Fitting a nanobody to a helical face of phosphoglycolate phosphatase

This site on bacterial phosphoglycolate phosphatase poses a problem of mixed chemistry. Its helices and neighboring loops place aromatic and aliphatic groups among acidic and basic ones, so a binder has to cover nonpolar surface while leaving nearby charges with either water or a partner.

The target sequence is: MKYKLVIFDMDGTILDTLEDLADATNYALHQNGFSERTIDEIRRFVGNGIIKLIERACPENTPDEVRENVRRSFVSYYGEHCADHTKPYEGIPELLQKLRVAGIKCAVDSNKPDFAVKELCSRYFNGLFDFALGSREGCKNKPDAGAVNEIISLLGIDKTEAIFIGDSDVDVQTAFNAGIQCIGVEWGFRGRKFLLEHGAHITVKNTGELSTILGV

The binder, a nanobody of 124 residues, starts as: EVQLVESGGGVVQPGRSLRLSCAASGFTFSYSTMHWVRQAPGKGLEWIGNIDPLGVTDYNPSLKSLVTISRDDSTNTLYLQMNSLRAEDTAIYYCAKEYVTKGKRYTPPYLDYWGKGTLVTVSS

Co-folded model of the target and the binder:
């Protein structure tokens, strides 16, 4: 057994959240008089937190006050509807159970708002994560390594025994900044080519391949 | 069943401060945008402000220097801090839960559940 801690991204890695994120973004745009964005555009905008998602989704010259109104509308909608269409990727619940049986700690480090990370983990993965951290007041988002370092410290794990699993360049950079290994998942929002172009050394097609690498 | 229960009202002297509480149950408080609204005797409803799940507040511009809204998600409690109270702040104070309708149509959010209110009387 090589690893004692596996840290996961949420969006595009363990949960397919894209439809709910798109619905919330487009609701917020409509409330503020803006045209919708396509699902593919929103897929590209997700990963750096909601402020960045809204900034990318709004028209280029949108005033800061108007963008803040869009963000408020997004949070109100997403708070009610974050789990309407969200579901685990195939094999993720089974993988997490195998990791737990093997005594391997599991955690989440996500740029999704912390309230949503905790709700979605409770709803879809109750009891399977030792820590789940989202975007929090006073803490920097990924690619900052702060959340990874916090999890490692609290669990007493050596960095050489920790690995980060994610679907985007933000996750690859987070692992680099934390000094831990990274595996890119090809099923997420970016895909294999993008991950390799952005510094991923190992990518996996499915949870079976991931399970093999993690030794479970 | 959604329940919102305000407390902390009463008679206070002008210039004093008062903190109102709203105990929430029957829904996931931490996911909800919550509002304070008041109604002075013989007047219509006046929106005070709200606080979203991230703790970001928005206020009625005429009141924003006088009030602070906060939340404690660990106890499912919404707060309204009011400072430098005036006779015109005499009102029934309500907390309310925001609802956002799912759908492709433009539909503004609305307040679907309200507490029964707590009376604040500012009197010398």
């Amino acid at each position: 057994m090589k690893y004692k801690l596996v840290i996961f991204d949420m969006d595009g890695t363990i949960l397919d959240t894209l439809e709910d994120l798109a619905d919330a973004t487009n609701y917020a745009l409509h409330q503020n008089g803006f045209s919708e964005r396509t699902i593919d555009e929103i897929r590209r905008f997700v990963g750096n937190g909601i402020i960045k998602l809204i900034e990318r989704a709004c028209p280029e010259n949108t005033p800061d006050e108007v963008r803040e109104n869009v963000r408020r509308s997004f949070v109100s909608y997403y708070g009610e509807h974050c789990a309407d269409h969200t579901k685990p990727y195939e094999g993720i619940p089974e993988l997490l159970q195998k990791l737990r049986v093997a005594g391997i700690k599991c955690a989440v480090d996500s740029n999704k708002p912390d309230f949503a990370v905790k709700e979605l983990c409770s709803r879809y993965f109750n009891g399977l994560f030792d820590f789940a951290l989202g975007s929090r007041e006073g803490c920097k988002n990924k690619p900052d390594a702060g959340a990874v370092n916090e999890i490692i410290s609290l669990l007493g794990i050596d960095k050489t025994e920790a690995i980060f699993i994610g679907d985007s360049d933000v996750d690859v950079q987070t692992a680099f900044n934390a000094g831990i290994q990274c595996i890119g998942v090809e099923w997420g929002f970016r895909g294999r080519k993008f991950l390799l172009e952005h510094g991923a050394h190992i990518t996996v097609k499915n949870t079976g391949e991931l399970s093999t690498i993690l030794g479970v | 069943e959604v329940q919102l229960v305000e407390s902390g009202g009463g008679v206070v002297q002008p210039g004093r401060s008062l903190r109102l509480s709203c105990a929430a149950s029957g829904f996931t408080f931490s996911y909800s945008t919550m509002h304070w609204v008041r109604q002075a005797p013989g007047k219509g409803l006046e929106w005070i402000g709200n606080i979203d799940p991230l703790g970001v507040t928005d206020y009625n511009p005429s009141l924003k220097s006088l009030v602070t809204i906060s939340r404690d998600d660990s106890t499912n409690t919404l707060y309204l801090q009011m400072n430098s109270l005036r006779a015109e702040d005499t009102a029934i104070y309500y907390c309310a839960k925001e609802y956002v309708t799912k759908g492709k149509r433009y539909t503004p959010p609305y307040l679907d559940y309200w507490g029964k209110g707590t009376l604040v009387t500012v009197s010398s």

All structures here are models, and every effect on binding is computed from them rather than measured. Numbering runs sequentially along each chain and follows no antibody scheme. Each mutant is compared with the parent sequence, meaning the best design up to that point. CDR1, CDR2 and CDR3 are the nanobody's binding loops.

Q: What does D52N do in the binder's CDR2?

A: Predicted affinity falls, and the start remains the parent sequence. Asparagine keeps roughly the shape of aspartate while removing its charge. Neither design has a reliable modelled position on the target, however, so no contact can explain the difference.

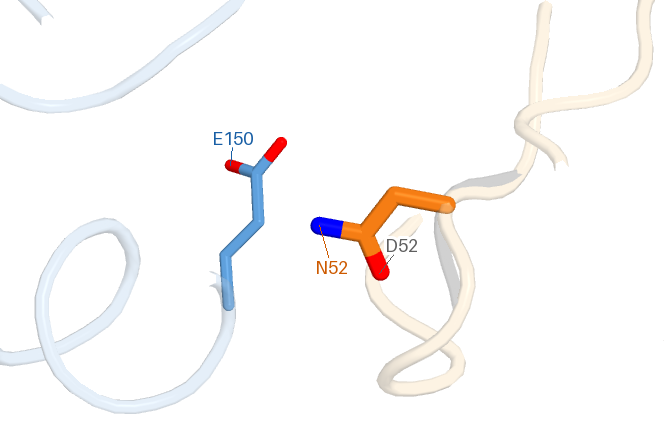
D52N is shown near target E150, with the old binder laid onto the new pose, the old side chain in gray, the new one in orange and the target in blue. These views use one predicted model apiece and draw its polar contacts as dashes; the text goes by what most predictions agree on, which may be fewer bonds.

Q: How does T101P in CDR3 fare?

A: Predicted affinity rises sharply, and this mutant becomes the parent sequence. The nanobody now settles into a well-defined position, although P101 itself only grazes target Y27, Y77 and H81. Because proline restricts the backbone, the gain plausibly comes from holding CDR3 in a shape that lets other residues engage.

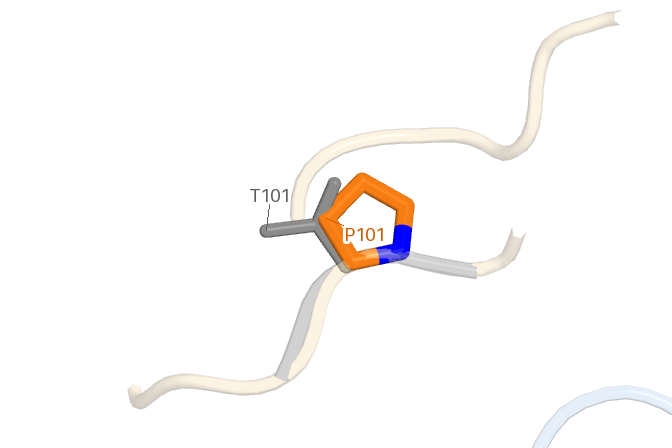
T101P is shown in close-up, with no target residue near enough to be drawn.

Q: What happens when V100Q and Y106L are combined in CDR3?

A: Predicted affinity is far lower, and both are dropped. In the parent sequence, V100 rests against target Y27, S76, Y77 and E80 and makes a backbone hydrogen bond to H81. Binder Y106 lies against target N26, Y27, H30 and E36, with a hydrogen bond to E36 and a backbone one to Q31. The mutant cannot be placed reliably. Glutamine brings a polar amide to an aromatic patch, and leucine lacks tyrosine's ring and hydroxyl, so either could be responsible.

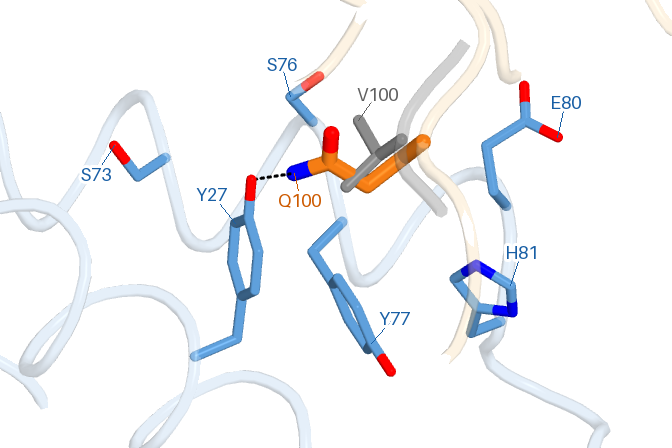
V100Q is shown with target Y27, S73, S76, Y77, E80 and H81.

Q: What about L54F in CDR2 with K102F in CDR3?

A: The pair sends predicted affinity far lower and is not kept. Binder L54 had nestled against target V75, P113 and F115, while binder K102 lay along Y77 and H81 and formed a salt bridge with D84. No clear binding position remains. A rigid ring may crowd the first patch, and phenylalanine cannot replace the charge at the second.

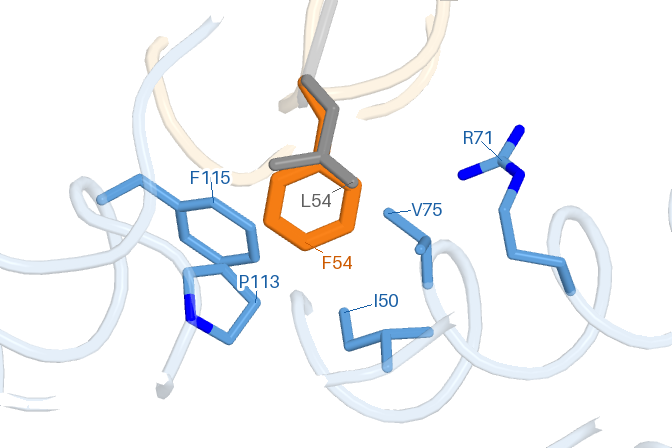
L54F is laid onto the earlier pose beside target I50, R71, V75, P113 and F115.

Q: What is the effect of D52W in CDR2?

A: Predicted affinity falls steeply, so aspartate stays. Binder D52 pairs with the positive charge of target R71 and touches V75, whereas the mutant has no dependable placement. Tryptophan is neutral and much larger, so lost attraction and crowding are both plausible causes.

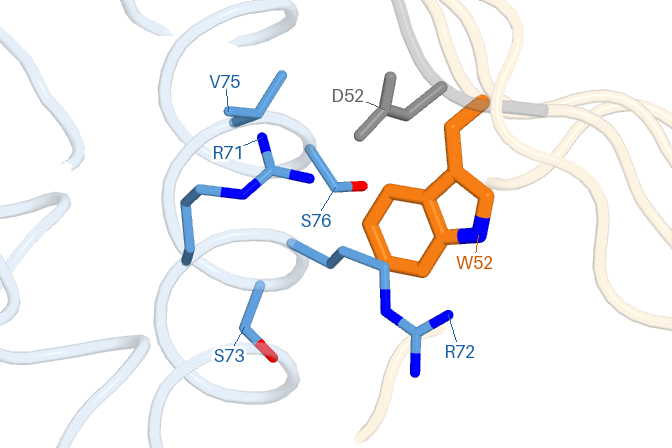
D52W appears with target R71, R72, S73, V75 and S76.

Q: How does V56I in CDR2 compare?

A: Predicted affinity is essentially unchanged, and the parent sequence keeps valine. Binder V56 leans on target R71, while I56 only brushes E68 and R71. The added carbon apparently finds little useful surface among these charged side chains.

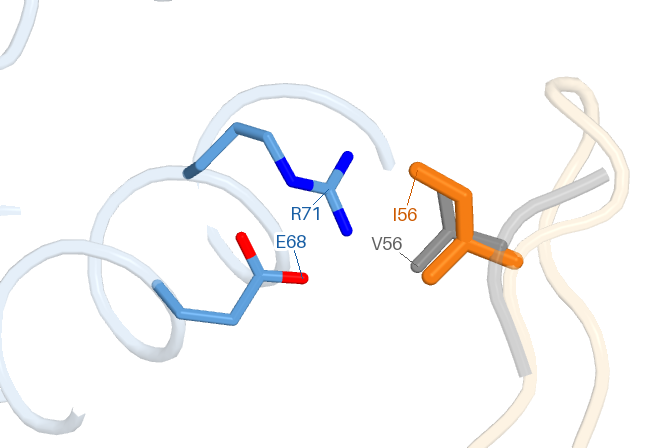
V56I is shown beside target E68 and R71.

Q: What follows from D52F and D58E, both in CDR2?

A: Predicted affinity is much lower, and neither is carried forward. Before the change, binder D52 meets target R71 and V75, and binder D58 lies against target R72. Afterward the binding position is uncertain. Phenylalanine at 52 may cause the same trouble as tryptophan, though the longer acid at 58 could contribute.

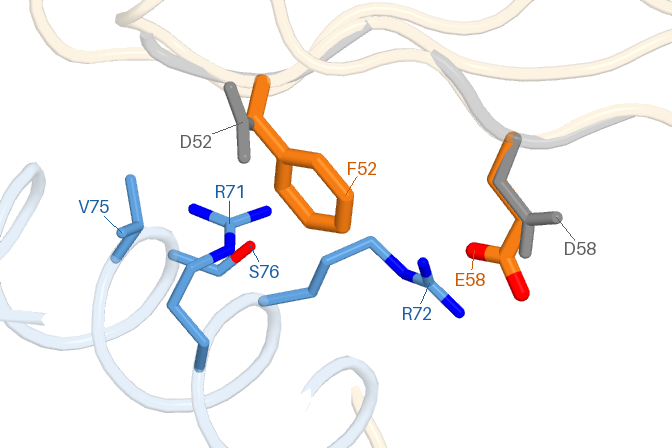
D52F and D58E are laid onto the earlier pose near target R71, R72, V75 and S76.

Q: What do L54R in CDR2 and V100I in CDR3 do together?

A: Predicted affinity falls a long way, leaving the parent sequence as it is. The model loses the clear arrangement in which binder L54 covers target V75, P113 and F115 and binder V100 sits by target Y27 and Y77. Arginine's charge seems poorly suited to that first, nonpolar patch, but the extra bulk of isoleucine cannot be excluded as a cause.

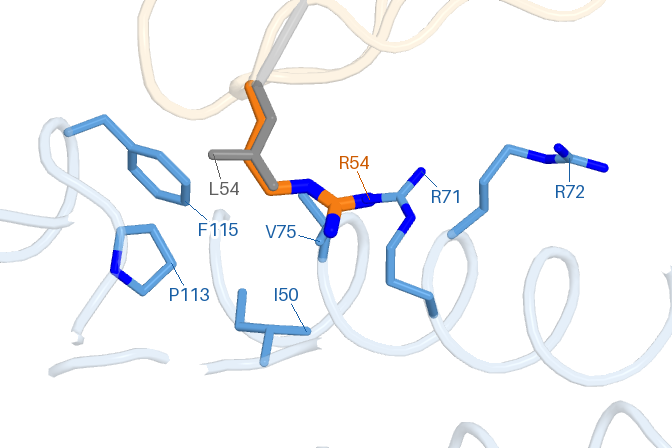
L54R is laid onto the earlier pose among target residues including R71, V75, P113 and F115.

Q: What does Y31F do in CDR1?

A: Predicted affinity is higher, and F31 joins the parent sequence. Binder Y31 contacts target G79, F115 and E119 and hydrogen-bonds to E119. Phenylalanine gives up that bond but keeps those neighbors and adds C82 and A116, while binder D58 loses touch with target R72. The ring may seat better without a hydroxyl to accommodate.

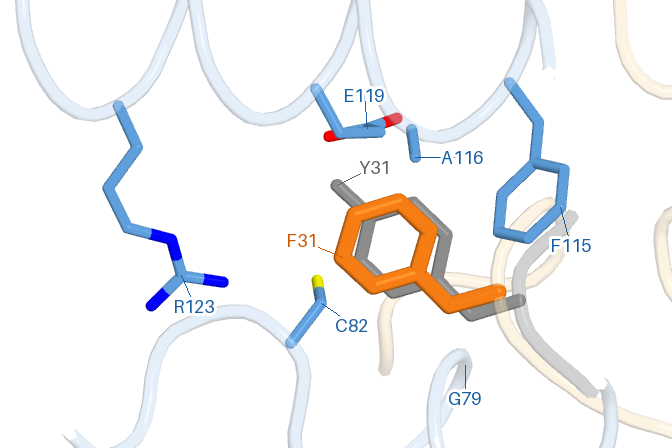
Y31F is shown with target G79, C82, F115, A116, E119 and R123.

Q: How do T28S and F31N in CDR1 fare?

A: Predicted affinity rises, and both are carried forward. Binder residue 28 only skims target E119, whether threonine or serine. N31 loses the ring's contacts with target C82 and A116, stays against G79, F115 and E119, and gains a hydrogen bond to the G79 backbone. Glycine leaves its backbone accessible, so that bond may help, although the two mutations are not tested separately.

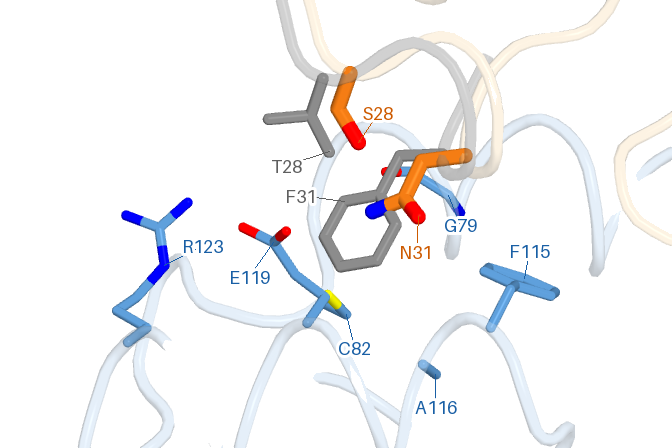
F31N and T28S appear with target G79, C82, F115, A116, E119 and R123.

Q: What happens with N31Q in CDR1 and K104N in CDR3?

A: This mutant has far lower predicted affinity and is set aside. Binder N31 had bonded to the target G79 backbone, while binder K104 had no consistent partner on the target. The mutant finds no convincing position. Glutamine may be too long for the same bond, or K104 may matter through loop shape or charge; the contacts do not settle it.

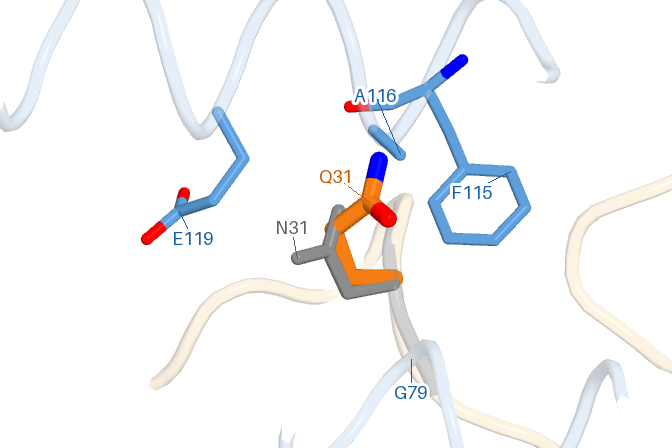
N31Q is laid onto the earlier pose near target G79, F115, A116 and E119.

Q: What about N31L with T33V in CDR1?

A: Predicted affinity is higher, making this the parent sequence. L31 stays against target G79, F115 and E119 without the hydrogen bond, and V33 rests on target S76 where threonine had hydrogen-bonded. Elsewhere, binder D58 gains a salt bridge with target R72 as binder V56 loses a backbone hydrogen bond to it. Nonpolar side chains are cheaper to remove from water, which may explain the gain, but neither mutation can be credited alone.

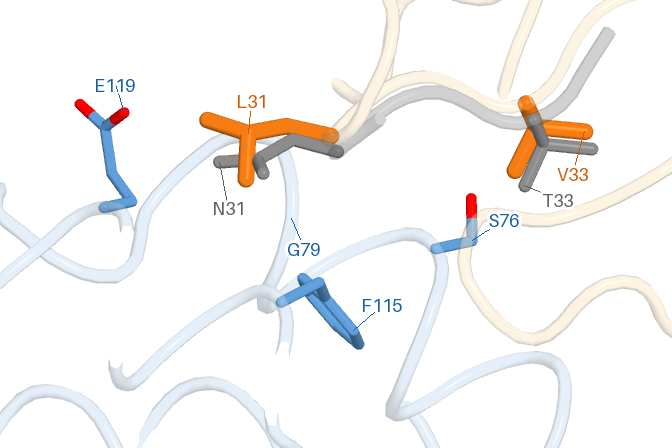
N31L and T33V are shown with target S76, G79, F115 and E119.

Q: What comes of V33H in CDR1 with D52M in CDR2?

A: Predicted affinity falls sharply, and both are discarded. Binder V33 touches target S76, and binder D52 now touches V75 without its earlier salt bridge. The mutant's placement is unresolved. Both replacements are larger, which suggests limited room against this helix.

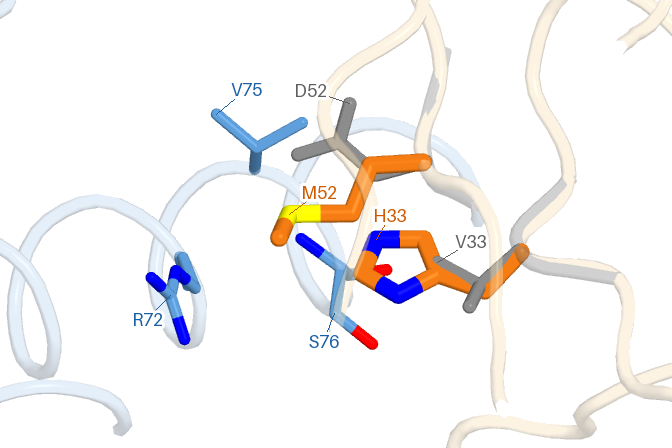
V33H and D52M are laid onto the earlier pose beside target R72, V75 and S76.

Q: How does L31S in CDR1 with V100M in CDR3 compare?

A: Predicted affinity is lower, so the parent sequence stands. S31 keeps target G79 and F115 but loses E119, while M100 retains valine's contacts and adds E80. Binder S28 gains a hydrogen bond to target E119, and binder V56 gains contact with R72. However, the salt bridges from binder D58 and K97 to target R72 and E80 disappear, as does binder Y106's backbone hydrogen bond to Q31. These scattered losses may outweigh the additions.

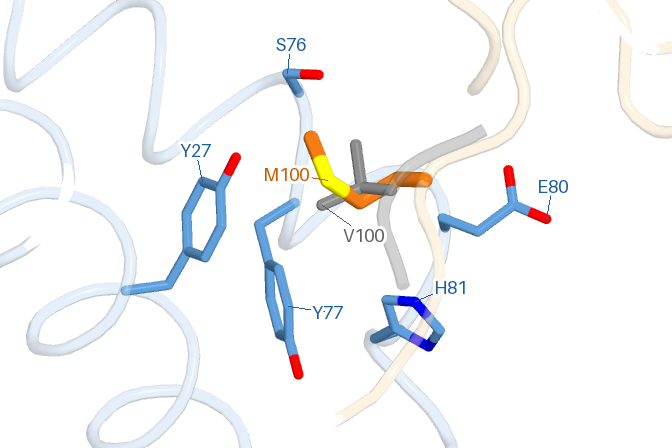
V100M is shown with target Y27, S76, Y77, E80 and H81.

Q: What do D52W in CDR2 and P101N in CDR3 do together?

A: Predicted affinity is far lower, and neither is kept. Binder D52 had touched target V75, with binder P101 just reaching Y77 and H81, but the mutant has no well-defined position. Tryptophan was already unfavorable alone, and removing proline may also loosen CDR3.

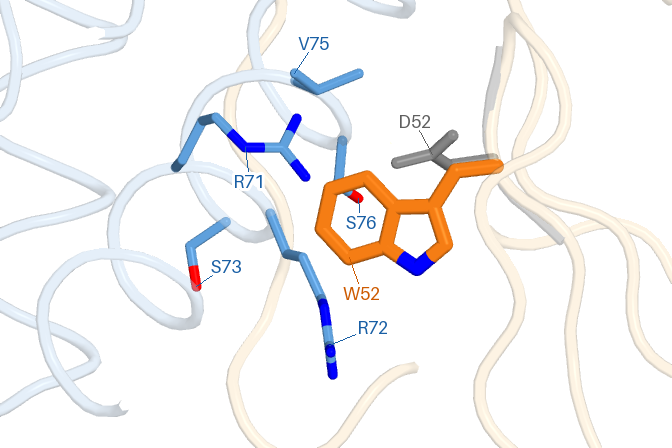
D52W is laid onto the earlier pose near target R71, R72, S73, V75 and S76.

Q: What is the effect of L31Y in CDR1 with Y106P in CDR3?

A: Predicted affinity falls heavily, and the parent sequence is unchanged. Y31 contacts target F115 and hydrogen-bonds to E119 but loses G79. P106 retains only target H30, giving up N26, Y27, E36 and both hydrogen bonds. Binder D58 also loses its salt bridge to target R72. The shrunken contact at 106 is a likely cause, though tyrosine at 31 may share the blame.

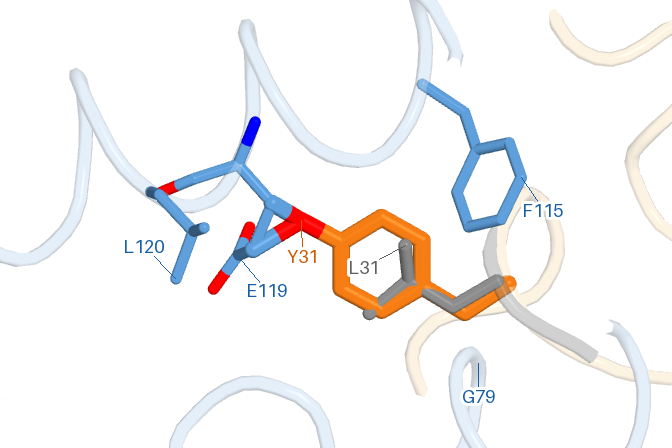
L31Y appears with target G79, F115, E119 and L120.

Q: What does L31F do on its own in CDR1?

A: Predicted affinity is lower, so leucine stays. F31 touches target G79, F115 and E119 as leucine does, and even adds C82, so the contacts do not explain the loss. Leucine's smaller, more flexible side chain may simply fit more comfortably.

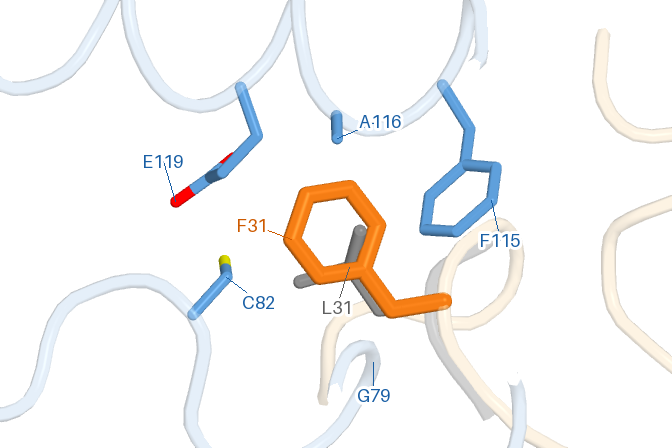
L31F is shown with target G79, C82, F115, A116 and E119.

Q: How do P53S in CDR2 and P108E in CDR3 fare?

A: Predicted affinity is much lower, and both prolines are retained. Binder P53 spans target V75 and F115, whereas serine reaches only F115. Binder P108 lightly touches target Y27 and Q31, glutamate only grazes Q31, and binder Y106 loses its backbone hydrogen bond to Q31. Reduced nonpolar contact and looser loops could both contribute.

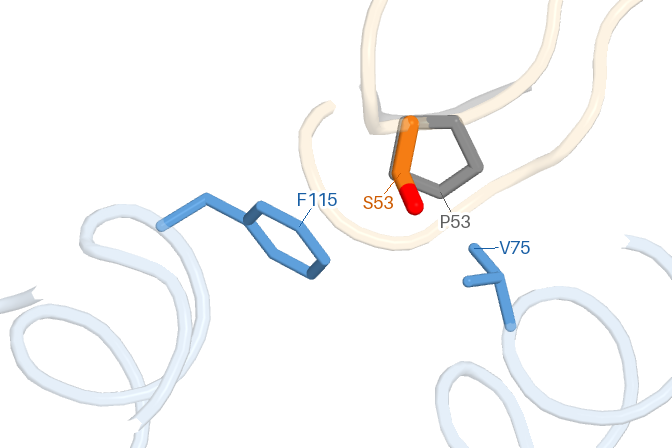
P53S is shown beside target V75 and F115.

The best design overall carries T28S, Y31L, T33V and T101P relative to the start, with far higher predicted affinity and a confidently modelled interface.

Its sequence is: EVQLVESGGGVVQPGRSLRLSCAASGFSFSLSVMHWVRQAPGKGLEWIGNIDPLGVTDYNPSLKSLVTISRDDSTNTLYLQMNSLRAEDTAIYYCAKEYVPKGKRYTPPYLDYWGKGTLVTVSS

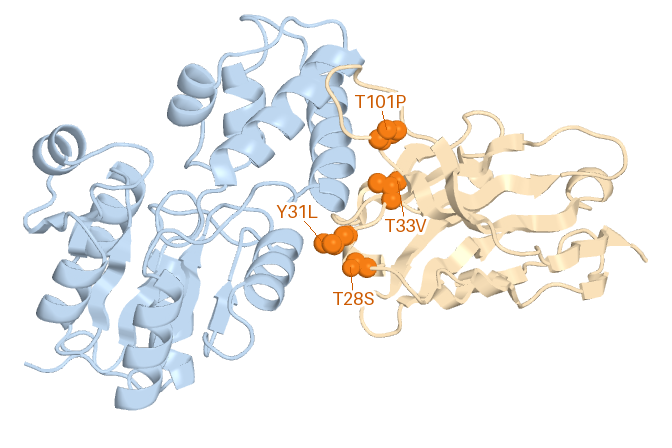
The whole final complex is shown with the target in pale blue, the binder in pale orange and the side chains that differ from the start as orange spheres.

For this target, the predictions favor proline at binder position 101, probably for loop shape, and compact nonpolar side chains against the helices. Binder L31 covers target G79 and F115, V33 meets S76, P53 and L54 cover V75 and F115, and V100 sits against Y27 and Y77. Binder Y106 supplies a ring and hydrogen bonds along the stretch from target N26 to E36.

The favored design also matches charges, with binder D58, K97 and K102 facing target R72, E80 and D84, respectively. Binder E98 and the backbone of T107 hydrogen-bond to target S76 and Y27, and binder Y99 rests on target E80, although these positions are never varied.

The predictions favor keeping aspartate at binder position 52, avoiding bulk there and aromatic rings at 31. Less certainly, since the evidence comes from paired mutations, they argue against a charge or ring at 54, larger side chains at 33 or 100, and removing K102, Y106 or the prolines at 53 and 108.